Interviewer: The target is the error-prone repair protein UmuD from Hydrogenophilus: MYSTGFPSPAEHEWEKPLSLDRYLIAHPLATFFMRVGGDSLIAHGIHPGDILIVDRAVTPKVGDWVIAVEAGSFAVRCVERGQPLMVWGVVVGIARKLR

The starting antibody Fv, numbered sequentially along its heavy (H:) and light (L:) chains, is: VH: QVQLQQSDAELVKPGASVKISCKASGYTSSNFFIHWVKQKPEQGLEWIGYIQLNDGLTKYNEKFKGKATLTADKSSSTAYMQLNSLTSEDSAVYFCKMIPQLYWGQGTTLTVSS VL: DIVMTQSQKFMSTSLGNRVSVTCKASQNVGKYLAWFQQKPGQSPKTLIYSASKRFSGVPDRFTGSGSGTDFTLTINNVQSEDLAEYFCQQELSAVGTFGGGTKLEIK

Folding the sequences together gives this model.
Amino acid sequence: MYSTGFPSPAEHEWEKPLSLDRYLIAHPLATFFMRVGGDSLIAHGIHPGDILIVDRAVTPKVGDWVIAVEAGSFAVRCVERGQPLMVWGVVVGIARKLR
Amino acid sequence: QVQLQQSDAELVKPGASVKISCKASGYTSSNFFIHWVKQKPEQGLEWIGYIQLNDGLTKYNEKFKGKATLTADKSSSTAYMQLNSLTSEDSAVYFCKMIPQLYWGQGTTLTVSS
Amino acid sequence: DIVMTQSQKFMSTSLGNRVSVTCKASQNVGKYLAWFQQKPGQSPKTLIYSASKRFSGVPDRFTGSGSGTDFTLTINNVQSEDLAEYFCQQELSAVGTFGGGTKLEIK
């Protein structure tokens, strides 16, 4: 909600609209989008066609979904205690179109 | 043995278009990016954009929007870069680079000459 | 864009010496920095990734150090085949910007 009151631009009141970019993307320069191609992760709520929002500036922790490097390519993995991964970036969000 | 093989050198006239290819071999997956880089003599390396091979998602350097178009053929593991409306400023060596593996293609020399 | 600066454009050394090539980022890139070697007429070759990890086949005399904004590539016991240009690149952002390069010459 913002006011359109006169007289000068310096006196304009600003209301920040909800932005999915602002909500989901903490580090715009370090953020990549990757589409899920397969259905192997449906049980974990990750569906074919989903866009994964991947942040390379986030430090991974146990329980995070990440993009790992395995055999020279990207793979979606969950960080588990005692299981080392070569983490490329942390999945911080998912975007799914229903139409 | 990972390898990026680029198409041969091109000599073209101003105003034409060219399409440069970059074929990845030695992989069983298409889950990687192909980045494209421009290098002119005595100038540095300039990032053009990338494409995700598995689904065709792209990102461009703003400087190259409208100049370059990136596409991919997942079944042949080949990425393409089309350069339009060529001028002498487009004469350069163009490299593809694979992410996350960090391999570089051999380069494709483009010469734009009247 | 994140600007990568290599302040020395040329460096000269003798065989067997130790040289250090520096690279500075305009903002914090963590450890997302790679070093490349390029010989005349050839494509770049990756030397170091993640600031300090040696790429496959790279001799032990190449080492990378630093994090954040200040990075160094060190070449110990310089060999004749090390005559090349050396570039850094930040790999944090999608716009993976490059340093201007440092040409190493052997006297």
């Amino acid at each position: 909600m913002y006011s359109t009151g006169f007289p000068s631009p310096a006196e304009h009141e600003w209301e920040k609209p909800l932005s999915l970019d602002r909500y989901l993307i903490a580090h715009p320069l370090a953020t990549f989008f990757m589409r899920v191609g397969g259905d192997s992760l449906i049980a974990h709520g990750i569906h074919p066609g989903d866009i994964l929002i991947v942040d390379r500036a986030v430090t991974p922790k146990v329980g995070d979904w990440v993009i790992a490097v395995e055999a020279g390519s990207f793979a979606v993995r969950c960080v588990e205690r005692g299981q080392p991964l070569m983490v490329w970036g942390v999945v911080v969000g998912i975007a799914r179109k229903l139409r | 043995q990972v390898q990026l093989q680029q198409s041969d050198a091109e000599l073209v006239k101003p105003g034409a278009s060219v399409k440069i290819s970059c074929k990845a071999s030695g992989y069983t997956s298409s889950n990687f990016f192909i980045h494209w880089v421009k290098q002119k003599p005595e100038q540095g390396l300039e990032w053009i954009g990338y494409i995700q091979l598995n689904d065709g998602l792209t990102k461009y350097n703003e400087k190259f929007k409208g100049k370059a178009t990136l596409t991919a053929d997942k079944s042949s593991s080949t990425a393409y870069m089309q350069l339009n409306s060529l001028t002498s400023e487009d004469s350069a060596v163009y490299f593809c680079k694979m992410i996350p593996q960090l391999y570089w293609g051999q380069g494709t020399t483009l010469t734009v000459s009247s | 864009d994140i600007v990568m600066t290599q302040s020395q454009k040329f460096m000269s050394t003798s065989l067997g010496n130790r040289v250090s090539v520096t690279c500075k980022a305009s903002q914090n890139v963590g450890k997302y920095l790679a070093w490349f070697q390029q010989k005349p007429g050839q494509s770049p070759k990756t030397l170091i990734y993640s600031a300090s990890k040696r790429f496959s086949g790279v001799p032990d005399r190449f080492t990378g150090s630093g994090s954040g904004t200040d990075f160094t590539l060190t070449i110990n016991n310089v060999q004749s085949e090390d005559l090349a240009e050396y570039f850094c690149q930040q790999e944090l952002s999608a716009v993976g910007t490059f340093g201007g390069g440092t040409k190493l010459e052997i006297k």

Designer: Every structure and every effect on binding here is a computational prediction, not a measurement.

Interviewer: The first trial is L:A94M, in CDR-L3, where alanine rests against target F32. My colleague expects weaker binding than the starting baseline. Is that so?

Designer: No, predicted binding is comparable, so the baseline stays. Methionine keeps target F32 and reaches W88 too, but the added contact brings no clear benefit.

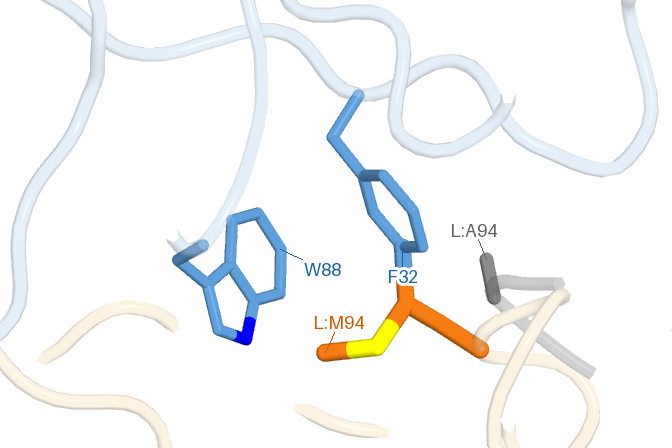
L:A94M beside target F32 and W88, with the old side chain gray, the new one orange and target residues blue. Here and below, any dashes link polar atoms that lie close in one sampled model; some don't hold up in repeat predictions, and the text doesn't count them.

Interviewer: H:Q52, in CDR-H2, hydrogen-bonds to the backbone of target F33 and touches M34. L:Y32, in CDR-L1, lies against target R56 and bonds to its backbone. If we make H:Q52Y/L:Y32E, do we lose affinity?

Designer: Yes, predicted affinity falls sharply, and the antibody has no reliable placement. Glutamate near arginine might look attractive, but it gives up the ring, while tyrosine may crowd H:52. Either could be responsible.

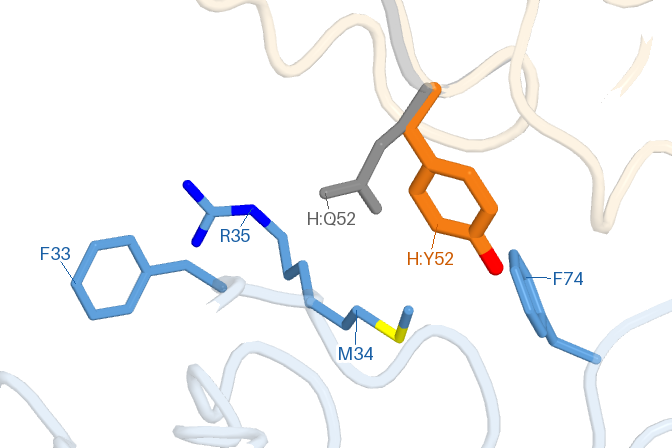
H:Q52Y laid onto the earlier design's pose, near target F33, M34, R35 and F74.

Interviewer: L:Y32F/L:Y49L changes that tyrosine at target R56 and a framework tyrosine touching target M86. Tell me if it compromises binding.

Designer: Yes, modelled binding is weaker. Phenylalanine still meets target R56 but cannot hydrogen-bond, and leucine makes no lasting contact. L:L92 also loses R56, and L:I2 loses target L29. The missing hydroxyl at L:32 may matter, though the mutations aren't separated.

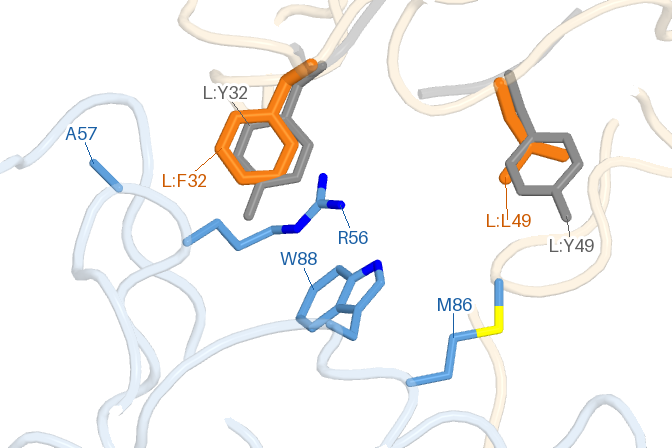
L:Y32F/L:Y49L with target R56, A57, M86 and W88.

Interviewer: H:S29, in CDR-H1, hydrogen-bonds to target S73, and H:D55, in CDR-H2, forms a salt bridge with target R35. Is my colleague right that H:S29F/H:D55N should bind more poorly?

Designer: Yes, far more poorly in the prediction, with no dependable binding mode. Phenylalanine lacks the serine's hydroxyl and asparagine lacks the charge, so the combined loss of polar contacts is a plausible cause.

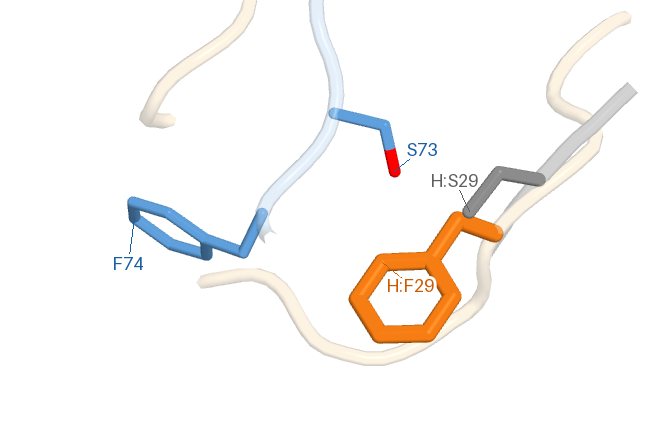
H:S29F near target S73 and F74.

Interviewer: H:S29K/H:I99P replaces the serine bonded to target S73 and a CDR-H3 isoleucine that grazes target F74 and W88. Do we lose affinity?

Designer: Yes, a large loss is predicted, and the complex is too uncertain to interpret. Lysine may be too long for the serine's place, or proline may distort CDR-H3.

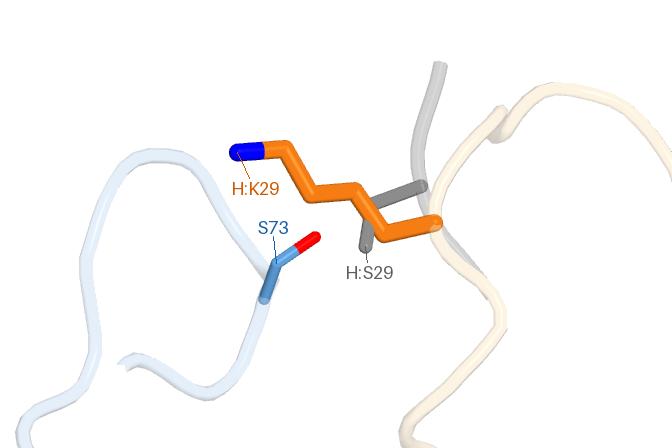
H:S29K near target S73.

Interviewer: H:F32, in CDR-H1, only brushes target F74, while H:Q52 meets target F33 and M34. Tell me if H:F32Y/H:Q52I compromises binding.

Designer: No, predicted binding is about the same, and we keep the baseline. Tyrosine still brushes target F74, and isoleucine only skims F33 and M34. H:N31 loses some contact with F74 as well. The glutamine's hydrogen bond seems dispensable, at least in this pairing.

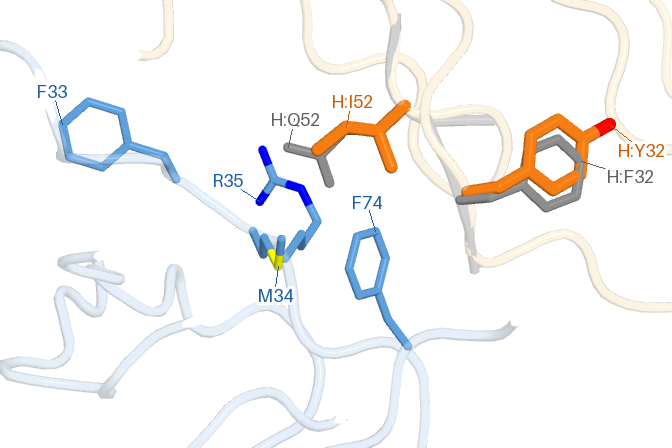
H:F32Y/H:Q52I with target F33, M34, R35 and F74.

Interviewer: Now H:Q52F alone, at that same glutamine beside target F33 and M34. My colleague expects poorer binding. What is your opinion?

Designer: The prediction agrees with your colleague. The ring leaves those residues and leans on target F74. Since isoleucine is tolerated and the tyrosine-containing pair is not, I suspect aromatic bulk fits badly here.

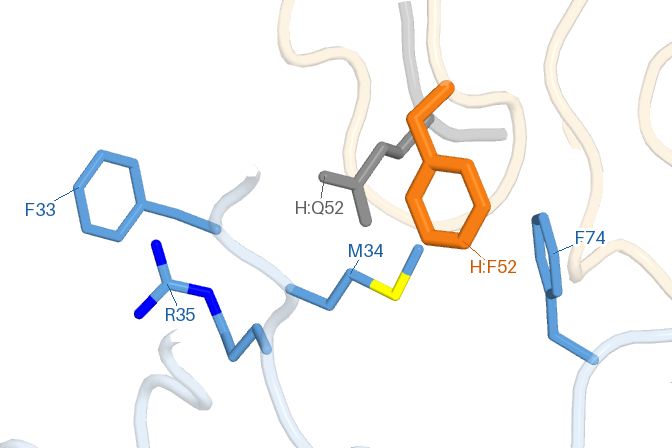
H:Q52F among target F33, M34, R35 and F74.

Interviewer: In CDR-H3, H:I99 lightly contacts target F74 and W88, and H:P100 nestles against target V69, S73 and F74. If we make H:I99W/H:P100K, do we lose affinity?

Designer: Yes, computed affinity drops steeply, and no trustworthy pose emerges. Two large side chains side by side may overfill the site, and losing proline may loosen the loop.

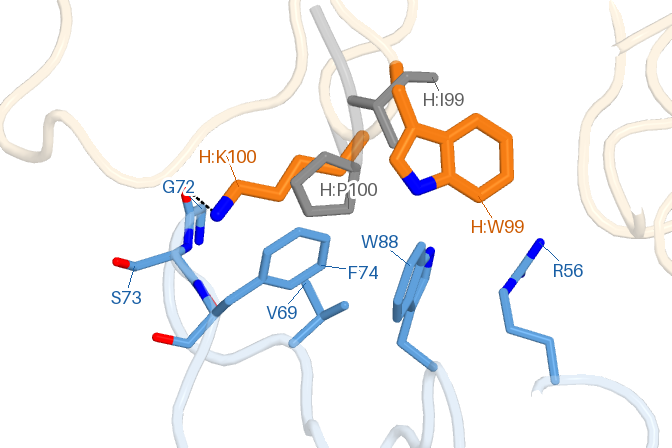
H:I99W/H:P100K with target R56, V69, G72, S73, F74 and W88.

Interviewer: H:Y50, in CDR-H2, sits against target F32. Tell me if H:Y50N compromises binding.

Designer: Yes, binding is predicted to weaken. Asparagine hardly reaches target F32, and CDR-H1 loses contacts with target G72, S73 and F74. The large ring probably helps seat the heavy chain as well as covering a hydrophobic side chain.

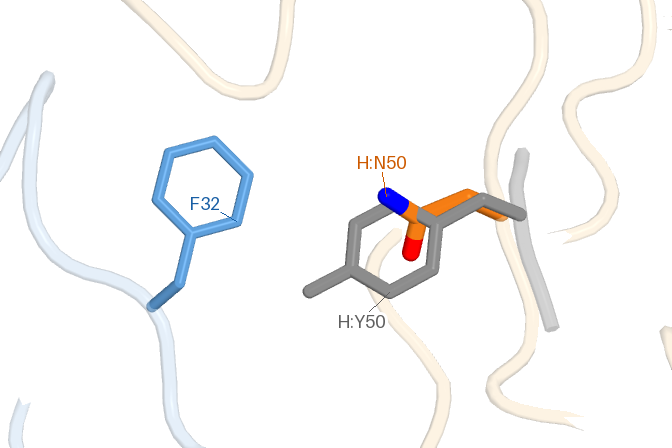
H:Y50N beside target F32.

Interviewer: H:F33, in CDR-H1, is surrounded by target F32, M34, F74 and W88. Is it true, as my colleague thinks, that H:F33E should bind more poorly?

Designer: Yes, the predicted loss is large, and the binding mode becomes uncertain. Burying a carboxylate among these nonpolar side chains would strip away its water with no positive charge to compensate.

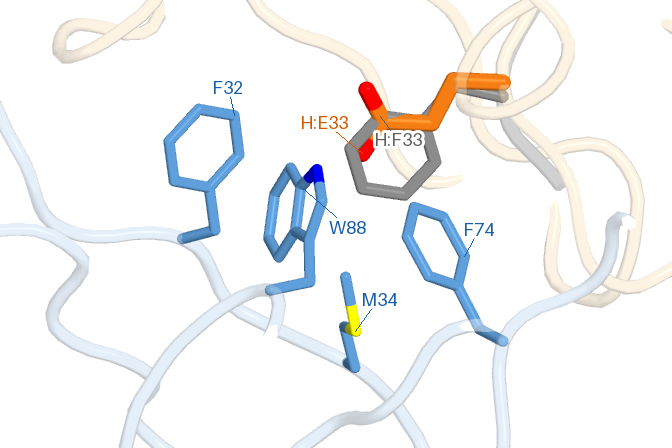
H:F33E with target F32, M34, F74 and W88.

Interviewer: If we make H:P100I alone, replacing the proline against target V69, S73 and F74, do we lose affinity?

Designer: Yes, predicted affinity falls a long way, with no convincing placement. Isoleucine is hydrophobic too, so what matters is probably proline's compact ring or the backbone shape it imposes.

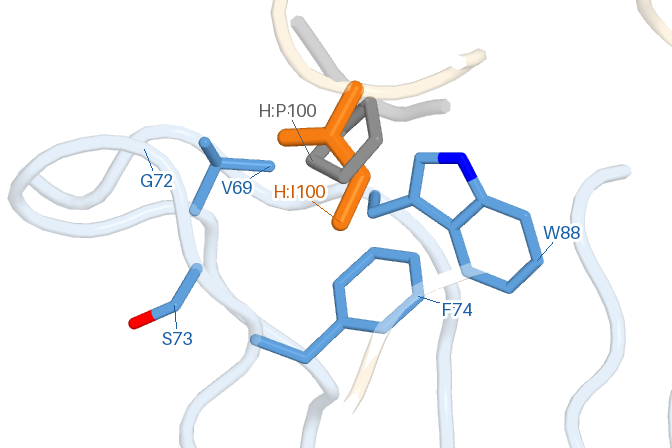
H:P100I with target V69, G72, S73, F74 and W88.

Interviewer: L:A94P returns to the alanine against target F32. Tell me if it compromises binding.

Designer: It doesn't; predicted binding strengthens, and this becomes the baseline. Proline touches target T31 as well as F32. Across the interface, H:L57 gains target F33 and M34, and H:Q52 shifts its bond from the backbone of F33 to that of R35. Methionine added reach without benefit, so proline may help by stiffening CDR-L3.

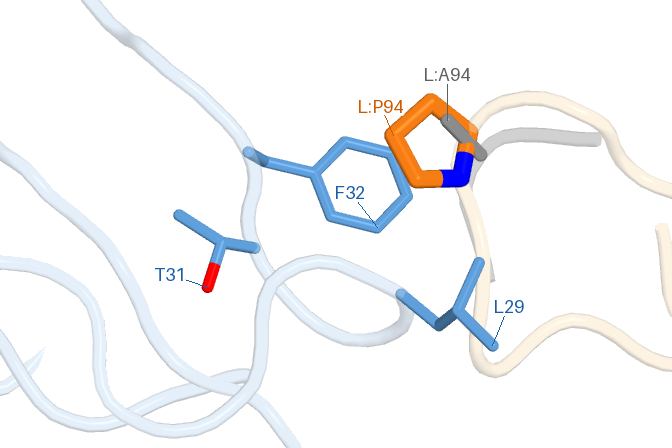
L:A94P with target L29, T31 and F32.

Interviewer: H:L57, in CDR-H2, now contacts target F33, M34, R35 and I51. L:E91, in CDR-L3, bonds through its backbone to target R56. Does H:L57Q/L:E91I look weaker than the new baseline, as my colleague thinks?

Designer: Yes, it is predicted to be weaker. The backbone bond at L:91 survives, but glutamine keeps only a faint touch on target F33, and L:P94 loses target T31. Lost hydrophobic contact at H:57 is a likely contributor, though removing the glutamate's charge could matter too.

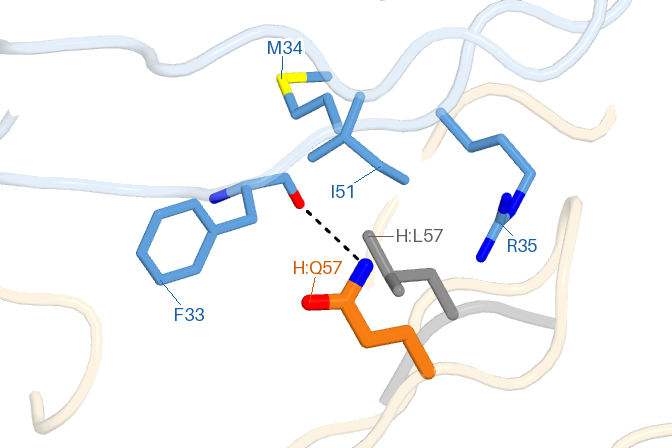
H:L57Q with target F33, M34, R35 and I51.

Interviewer: H:P100 meets target V69, S73 and F74, and L:L92, in CDR-L3, meets target A30, R56 and A57. With H:P100G/L:L92F, do we lose affinity?

Designer: Yes, modelled affinity is much lower. Glycine only grazes target F74 and W88, and H:N31 loses its hold on F74, including the backbone pairing. Phenylalanine keeps target A30 and A57 but loses R56. Given the H:P100I result, I suspect the missing proline most.

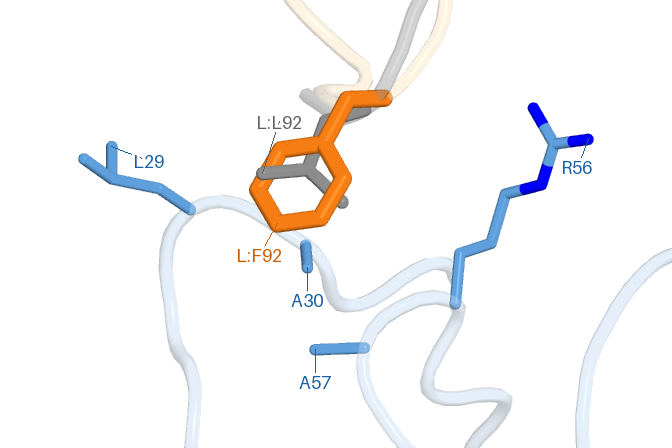
L:L92F with target L29, A30, R56 and A57.

Interviewer: H:F33 sits among target F32, M34, F74 and W88, while L:G30, in CDR-L1, has no consistent target contact. Tell me if H:F33M/L:G30I compromises binding.

Designer: No, it strengthens predicted binding, and both mutations join the baseline. Methionine keeps target F32, F74 and W88, though not M34. Isoleucine reaches target A57, and H:Y27 gains backbone bonds to target G72 and S73. Unlike glutamate, methionine preserves the nonpolar character of H:33, but I can't divide the credit between the mutations.

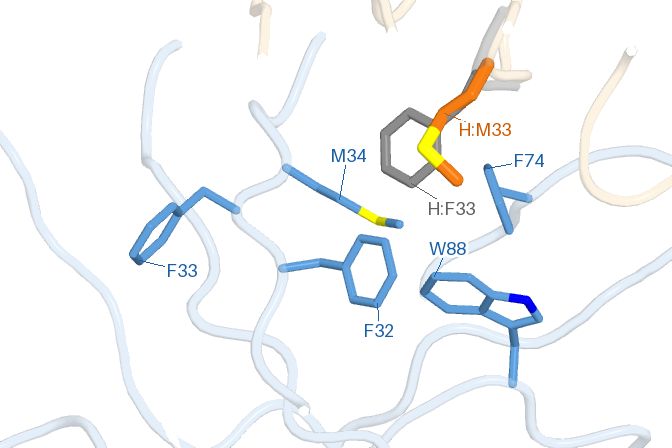
H:F33M with target F32, F33, M34, F74 and W88.

Interviewer: In this baseline H:L57 rests on target F33, and H:I99 just brushes target F74 and W88. My colleague expects H:L57I/H:I99E to bind more poorly. Do you agree?

Designer: No, it is predicted to bind more strongly and becomes the baseline. Glutamate lies against target W88 and hydrogen-bonds to it, presumably at the indole NH. Isoleucine only skims target F33, M34, R35 and I51, and H:D55 loses its salt bridge to R35. The new bond may outweigh those losses, although glutamate isn't tested alone.

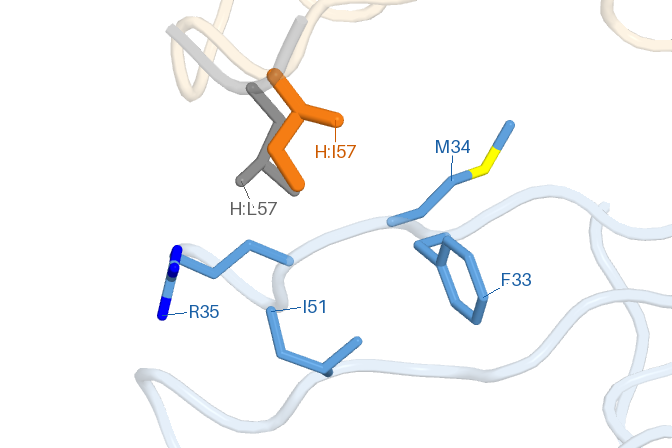
H:L57I with target F33, M34, R35 and I51.

Interviewer: H:P100 now touches target V69, G72, S73 and F74, and L:S93, in CDR-L3, bonds to the backbone of target L29. If we make H:P100K/L:S93G, do we lose affinity?

Designer: Yes, the predicted drop is large. Lysine keeps the proline's neighbours and even bonds to the backbone of target G72, so its contacts don't explain the drop. Glycine loses the serine's bond, H:E99 loosens against target W88, and L:L92 loses target A57. Both loops may have become too flexible.

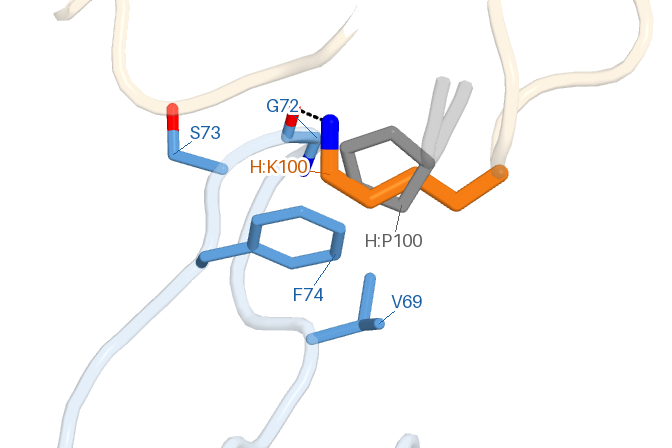
H:P100K with target V69, G72, S73 and F74.

Interviewer: Which design comes out best overall?

Designer: The one carrying H:F33M/H:L57I/H:I99E and L:G30I/L:A94P. It has a confidently modelled interface and is predicted to bind far better than the start. Its sequence is: VH: QVQLQQSDAELVKPGASVKISCKASGYTSSNFMIHWVKQKPEQGLEWIGYIQLNDGITKYNEKFKGKATLTADKSSSTAYMQLNSLTSEDSAVYFCKMEPQLYWGQGTTLTVSS VL: DIVMTQSQKFMSTSLGNRVSVTCKASQNVIKYLAWFQQKPGQSPKTLIYSASKRFSGVPDRFTGSGSGTDFTLTINNVQSEDLAEYFCQQELSPVGTFGGGTKLEIK

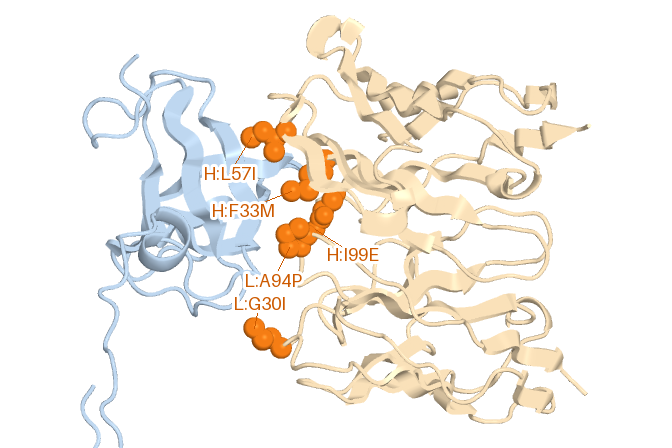
The whole final complex, with the target pale blue, the binder pale orange and side chains that differ from the start as orange spheres.

Interviewer: What does this target want from a binder?

Designer: The predictions favor nonpolar cover over target F32, F74 and W88: methionine or phenylalanine at H:33, tyrosine at H:50 and proline at L:94. They favor proline at H:100, against target V69 and G72 through F74, since every variant replacing it fares far worse.

Hydrogen bonds surround that core. H:Y27, H:N31 and H:Q101 engage the target backbone from G72 to F74, and H:Q52 and H:D55 engage it at F33 and R35. Glutamate at H:99 appears to suit target W88. On the light chain, the favored design keeps L:Y32 and L:L92 against target R56, L:S93 bonded to target L29 and L:I30 against target A57, though the evidence for these comes from paired mutations.

The predictions argue against glutamate at H:33, aromatic bulk at H:52 and a small polar residue at H:50, and less certainly against large side chains at H:29 or glutamine at H:57. They favor a side chain that suits its surroundings and supports the loop's shape over one that merely adds a contact.